Side-chain changes in a minibinder against a Streptomyces DUF4265 protein

The target was a DUF4265 domain-containing protein from Streptomyces: MSNESPAHSGHVALQIGAAASGKPVYETLPARAIGPDTYELTGSPGLVEGCAAGDVLKVAADGTFQIEHRGPNLCVQTFGDPPFTATSLEALITAFAPLNGLVEAPADRHFIVITVPATAGVPTVERVMESWASAVPGRLEWNISNI

The starting binder was a 70-residue minibinder: MLSFFFFSDRNEAIRIKAALFFRRAGERYKAEIRKKGGKFTEESRREFLRERLSPFFPDHPEEIEAIIDR

Backbone model:
């Protein structure tokens, strides 16, 4: 969390799953605390499935959660090997701009997450992803992770 | 709407997601091969999955086979 951020941001740790050892693995997400154990996500998870920015979650001590209120966004998660090129990422940004989609990736680009208003419609998002994926070299998978 | 990409164990997070995503691809594999007019065999599905999982599970062929068998 940076003091240069324009807002006082919170965060919440959610469980992705467990390692082969059984040890739980977490992703820390930007979120606003709005009540007991209750958070509104302000960013979409890169790897946790089942939620998106704008959702209100009830979060257990172990980082599992329930959706208390579904927000207005779809979350699309992609995963690629080799990591996505800058060109492939830029193509995805361009493809989602008319849908008001926010495309984000870590520096190594092993995965990309897209937050897009649900009003764009699942079939439209699927067509965009199918078209984009057909032009990406290598192996990739994607899903709309919060439906 | 800004994601942090912050993980308690990044390598394990990546392995968990690779296992999940490529198992899903394996579930679709038969239908995808048949849509293209190809011949499905279970061995071809297993090789498809091994190829995709091996970069994330180096030196751990037993883990790959366990993922495939689920």
């Amino acid at each position: 969390m940076s003091n240069e951020s324009p807002a006082h941001s919170g965060h919440v740790a959610l469980q992705i799953g467990a390692a082969a050892s059984g040890k739980p693995v977490y992703e820390t997400l930007p979120a606003r605390a709005i009540g007991p154990d209750t958070y509104e996500l302000t960013g979409s998870p890169g790897l946790v499935e089942g939620c998106a920015a704008g959702d209100v979650l009830k979060v257990a001590a172990d980082g599992t959660f329930q959706i208390e209120h579904r927000g207005p966004n779809l979350c699309v998660q992609t995963f690629g090997d080799p990591p996505f090129t800058a060109t492939s990422l830029e193509a995805l940004i361009t493809a989602f701009a008319p849908l008001n989609g926010l495309v984000e990736a870590p520096a190594d680009r092993h995965f990309i997450v897209i937050t897009v208003p649900a009003t764009a419609g699942v079939p439209t998002v699927e067509r965009v992803m199918e078209s984009w994926a057909s032009a990406v070299p290598g192996r990739l998978e994607w899903n709309i992770s919060n439906i | 709407m800004l994601s942090f990409f912050f993980f308690s164990d990044r390598n394990e997070a990546i392995r968990i997601k690779a296992a999940l995503f490529f198992r899903r691809a394996g579930e679709r594999y038969k239908a995808e091969i048949r849509k293209k007019g190809g011949k499905f065999t279970e061995e071809s599905r297993r090789e498809f999955l091994r190829e995709r999982l091996s970069p994330f599970f180096p030196d751990h062929p037993e883990e790959i086979e366990a993922i495939i068998d689920r």

All structures and binding outcomes were computed predictions, not measurements.

The first trial made the change F22W in the binder's first helix, where Phe22 lay against target Phe79 and Glu141. The variant was expected to surpass the starting design in binding and became the parent sequence. Trp22 kept both contacts and reached target Arg139 and Leu140, suggesting that its larger ring covered these strands more fully.

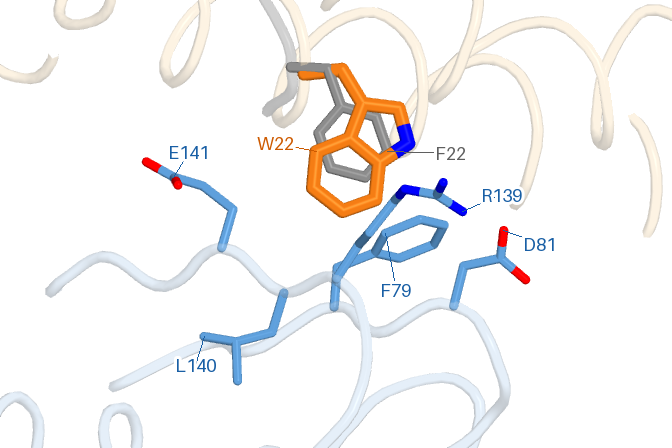
F22W is shown with the old side chain gray, the new one orange, and target Phe79, Arg139, Leu140 and Glu141 blue. Throughout, dashed lines are the polar contacts of just the one model drawn; some don't hold up in repeat predictions, and the text doesn't count them.

In F4W/I14L/P55S, binder Phe4 had touched target Thr28, Leu29 and Pro30, Ile14 had met Phe79 and Phe111, and Pro55 had grazed Asp81. Predicted affinity was compromised, and the parent sequence stood. Ser55 hydrogen-bonded to target Asp81, but Trp4 found no stable partner, Leu14 exchanged Phe79 for His110, and binder Ser3 lost hydrogen bonds. These disturbances probably outweighed the new bond.

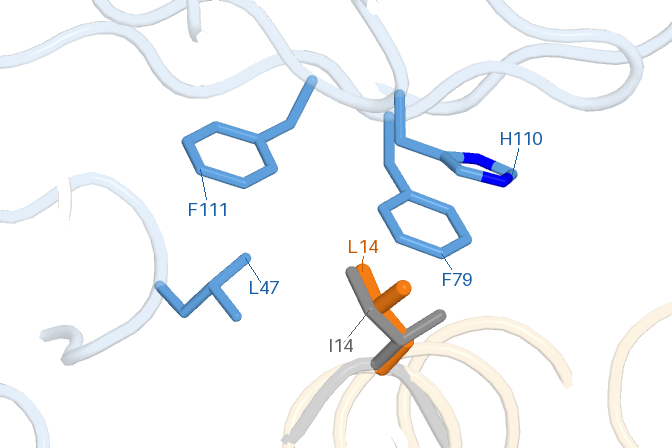
I14L is shown with target Leu47, Phe79, His110 and Phe111.

M1V/K17R/W22F reverted Trp22 and replaced Met1, which touched target Thr42, Ala53 and Thr115, and Lys17, which engaged target Leu47, Glu49, Gln77 and Phe79. The computed effect on affinity was strongly detrimental. Val1 moved to target Leu102, while Arg17 kept the Glu49 salt bridge and bonded to Asn143 but left Phe79. The first trial suggested that losing tryptophan contributed.

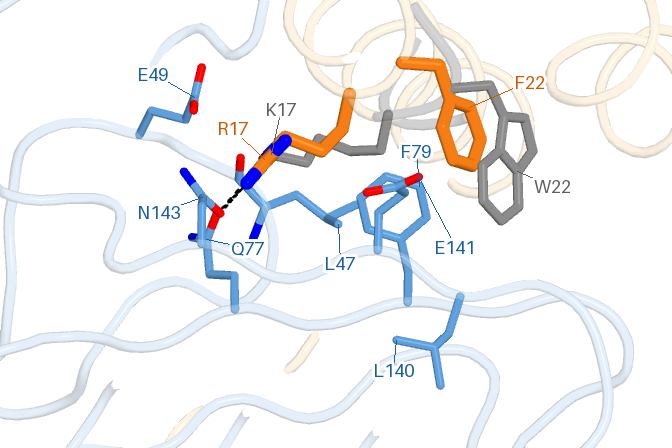
K17R and W22F are shown with target Leu47, Glu49, Gln77, Phe79 and Glu141.

F5M/A18G/F21R altered binder Phe5, nestled among target residues including Pro106, Phe111 and Val113, along with Ala18 and Phe21, both against target Phe79. The variant was expected to bind far more weakly than the parent sequence. It could not be placed reliably, so lost aromatic packing and a helix loosened by glycine remained conjectures.

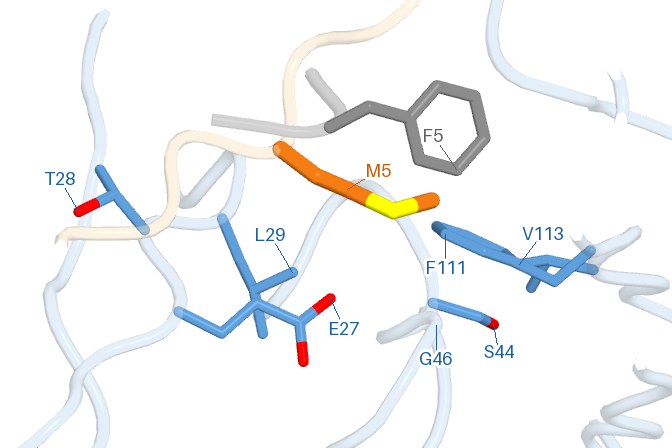
F5M is shown with target Gly46, Phe111 and Val113.

In A25L/R28G/F56M, binder Ala25 had touched target Glu141, Arg28 had formed a salt bridge with it, and Phe56 had rested on target Phe79, Asp81 and His110. Modelled affinity was severely compromised. No dependable arrangement emerged, although removal of the charge or the ring could have contributed.

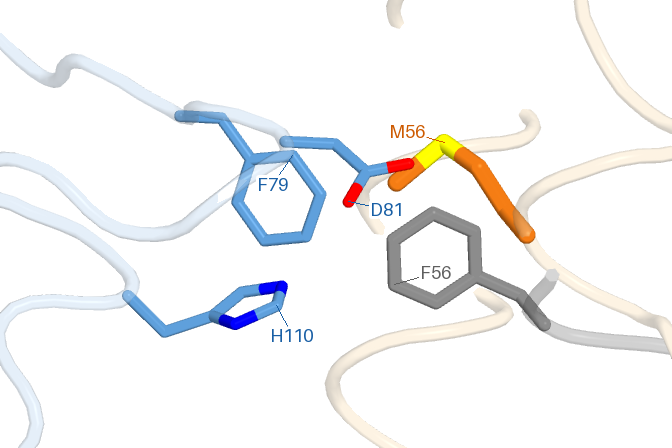
F56M is shown with target Phe79, Asp81 and His110.

F6R/F21A/R52Y changed binder Phe6, whose backbone paired with target Thr28, Phe21, which spanned target Gln77 to Phe79, Glu141 and Trp142, and Arg52, which sat beside target Arg139. The predicted effect on affinity was beneficial, and all three changes were carried forward. Arg6 preserved the backbone pairing, Ala21 still touched Phe79 and Glu141, and Tyr52 met Arg139 without a like charge. Binder Arg24 gained contact with target Glu141 and Asn143, and Arg28 bonded to the Trp142 backbone. Relief of repulsion and extra room around the helix were plausible causes but could not be separated.

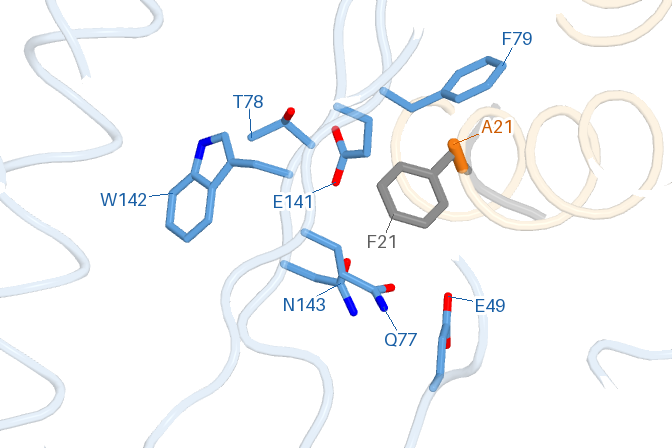
F21A is shown with target Gln77, Phe79, Glu141 and Trp142.

In F7Y/I14T/F56M, binder Phe7 had lain among target Ile16, Glu27, Leu47 and Phe111, while Ile14 and Phe56 shared target Phe79 and His110. Binding was expected to fall far short of the parent sequence's. Tyr7 added a hydrogen bond to Glu27, but Thr14 lost target Phe111 and Met56 lost His110. A polar gain apparently could not repay the thinner hydrophobic packing.

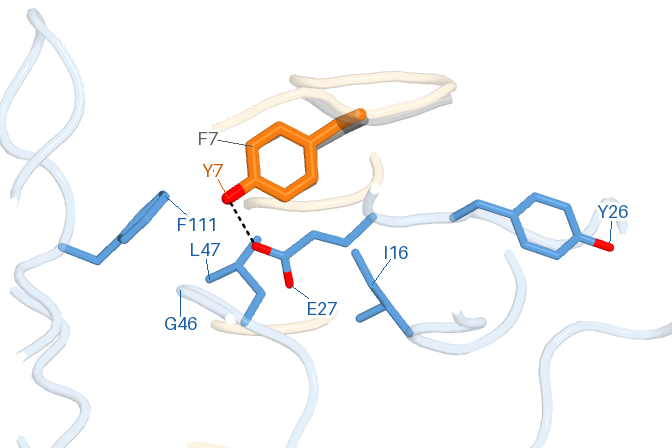
F7Y is shown with target Ile16, Glu27, Leu47 and Phe111.

S3H/F5I/K17Y replaced binder Ser3, hydrogen-bonded to target Ser44 and Glu104, Phe5, seated by target Pro106 and Val113, and Lys17, paired with target Glu49. Predicted affinity was heavily compromised. The complex was too uncertain to interpret, though tyrosine could not have supplied lysine's positive charge.

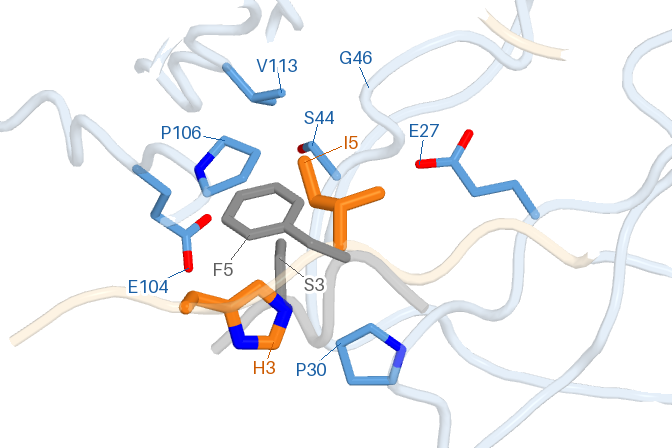
F5I and S3H are shown with target Ser44, Glu104, Pro106 and Val113.

In S8Q/A13V/I16R, binder Ser8 had bonded to the backbone of target Tyr26, Ala13 had brushed target Ile16, Val25 and Leu47, and binder Ile16 had covered target Ile16 to Ala18 and Val25. The modelled effect on affinity was sharply detrimental. No trustworthy binding geometry resulted; larger or charged side chains may have suited this close, largely nonpolar surface poorly.

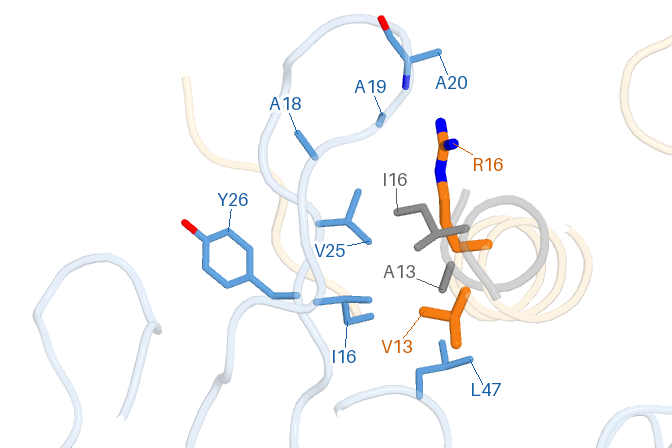
I16R and A13V are shown with target Ile16, Ala18, Val25 and Leu47.

E51D shortened Glu51 in the binder's second helix, which held target Arg139 through packing, a salt bridge and a backbone hydrogen bond. The variant was expected to bind much less well than the parent sequence. Asp51 retained only the backbone bond, and binder Ile14, Ala21 and Trp22 all lost target Phe79. Negative charge seemed insufficient without glutamate's reach.

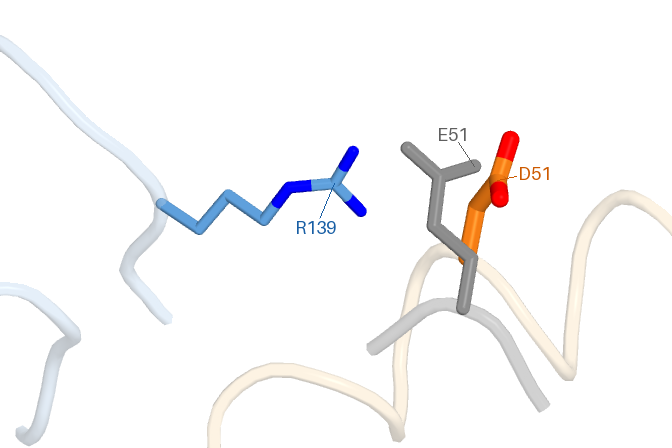
E51D is shown with target Arg139.

A25R enlarged binder Ala25, which faced target Glu141 from the first helix. Computed affinity was greatly compromised. Arg25 formed a salt bridge with Glu141 and bonded to the target Leu140 backbone, yet binder Ile14 and Trp22 lost target Phe79, and Ile14 also lost Phe111. Accommodating the long side chain probably shifted the helix off its hydrophobic seat.

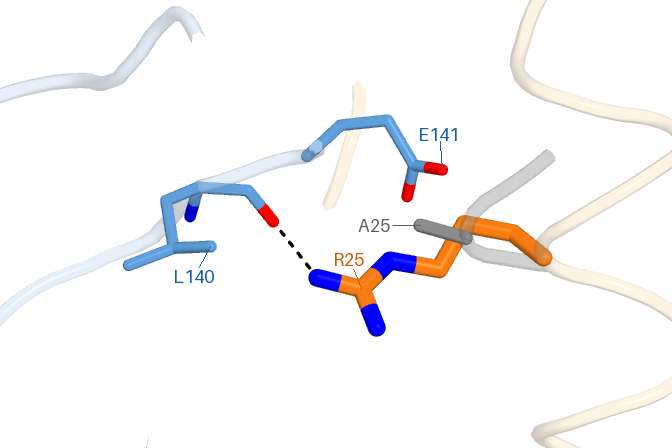
A25R is shown with target Leu140 and Glu141.

F56L exchanged the binder ring lying against target Phe79, Asp81 and His110 for a branched side chain. The predicted effect on affinity was severely detrimental. Leu56 made no lasting target contact, and binder Glu51 lost its packing against target Arg139. The position appeared to need the breadth of a ring, consistent with both earlier methionine variants.

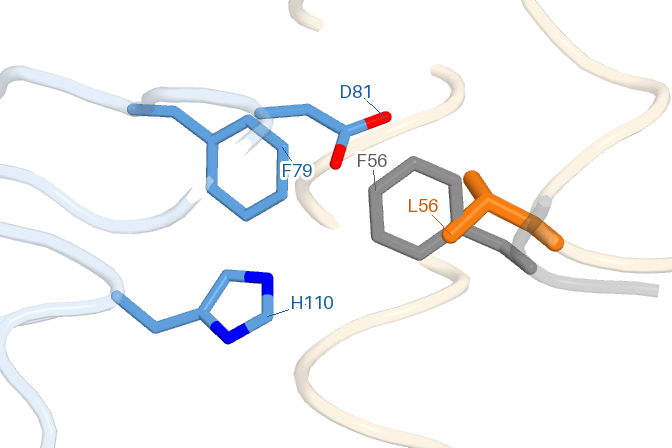
F56L is shown with target Phe79, Asp81 and His110.

E51R reversed the charge of binder Glu51, the salt-bridge partner of target Arg139. The variant was expected to fall far below the parent sequence in binding. Arg51 kept the backbone bond but brought two positive charges together. As with aspartate, loss of the salt bridge was a likely cause.

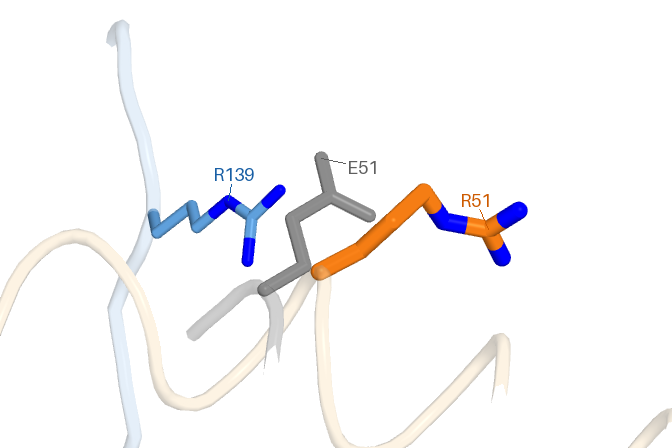
E51R is shown with target Arg139.

W22S replaced binder Trp22, which stretched across target Phe79 and Arg139 to Glu141. Predicted affinity was compromised. Ser22 had no persistent contact with the target, and a new hydrogen bond from binder Tyr52 to target Glu141 apparently did not make up for the ring.

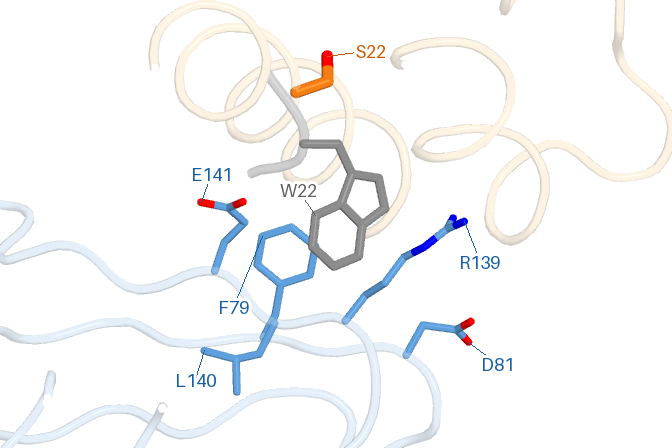
W22S is shown with target Phe79, Arg139, Leu140 and Glu141.

In I16V/S54A/A66E, binder Ile16 had touched target Ile16, Gly17, Ala18 and Val25, whereas Ser54 and Ala66 had no regular target partners. The computed effect on affinity was beneficial, and the changes entered the parent sequence. Val16 gave up only Ala18, and Glu66 skimmed target Ala20. Binder Glu12, Ile67 and Arg70 newly reached target Val25, Ala20 and the Ala18 backbone, respectively. Closer approach of the binder's C-terminal end may have helped, but no single change could be credited.

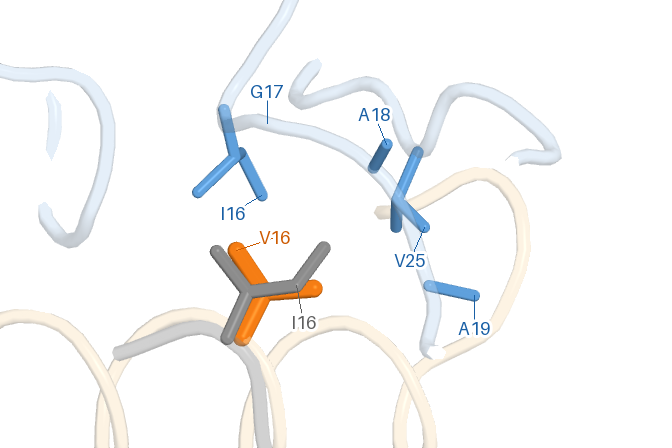
I16V is shown with target Ile16, Gly17, Ala18 and Val25.

F5I/E12D/R24Y altered binder Phe5, beside target Pro106, Phe111 and Val113, Glu12, against target Ala19 and Val25, and Arg24, salt-bridged to target Glu49. Binding was expected to be far weaker than that of the parent sequence. Without a reliable placement the cause remained open, although every variant lacking Phe5 had fared this way, always alongside other changes.

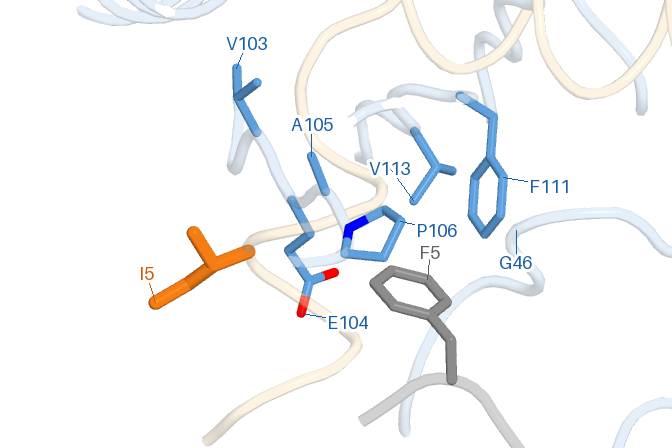
F5I is shown with the variant overlaid on the earlier design's pose, beside target Glu104, Pro106, Phe111 and Val113.

The best design carried F6R/I16V/F21A/F22W/R52Y/S54A/A66E and was predicted to bind far better than the start, with a confidently modelled interface.

Its sequence was: MLSFFRFSDRNEAIRVKAALAWRRAGERYKAEIRKKGGKFTEESRREFLREYLAPFFPDHPEEIEEIIDR

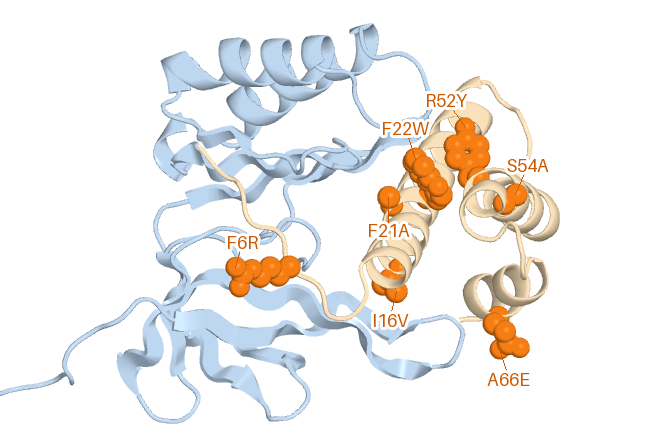
The final complex is shown with the target pale blue, the binder pale orange, and side chains differing from the start as orange spheres.

The predictions favored broad hydrophobic cover of target Phe79 and its neighbors, with aromatic rings at binder positions 22, preferably tryptophan, and 56, together with a full-length Glu51 opposite target Arg139. Single changes supported these preferences. Less directly, grouped changes and contacts favored binder Phe5, Phe7 and Ile14 around target Phe111, positive charges at binder positions 17, 24 and 28 facing target Glu49 and Glu141, and a neutral Tyr52. They also favored compact nonpolar residues at binder positions 16 and 21, and backbone pairing of positions 6 and 8 with target Thr28 and Tyr26. The predictions argued against removing the key rings, placing positive charge beside target Arg139, crowding binder position 25, or gaining polar bonds at the cost of packing on target Phe79.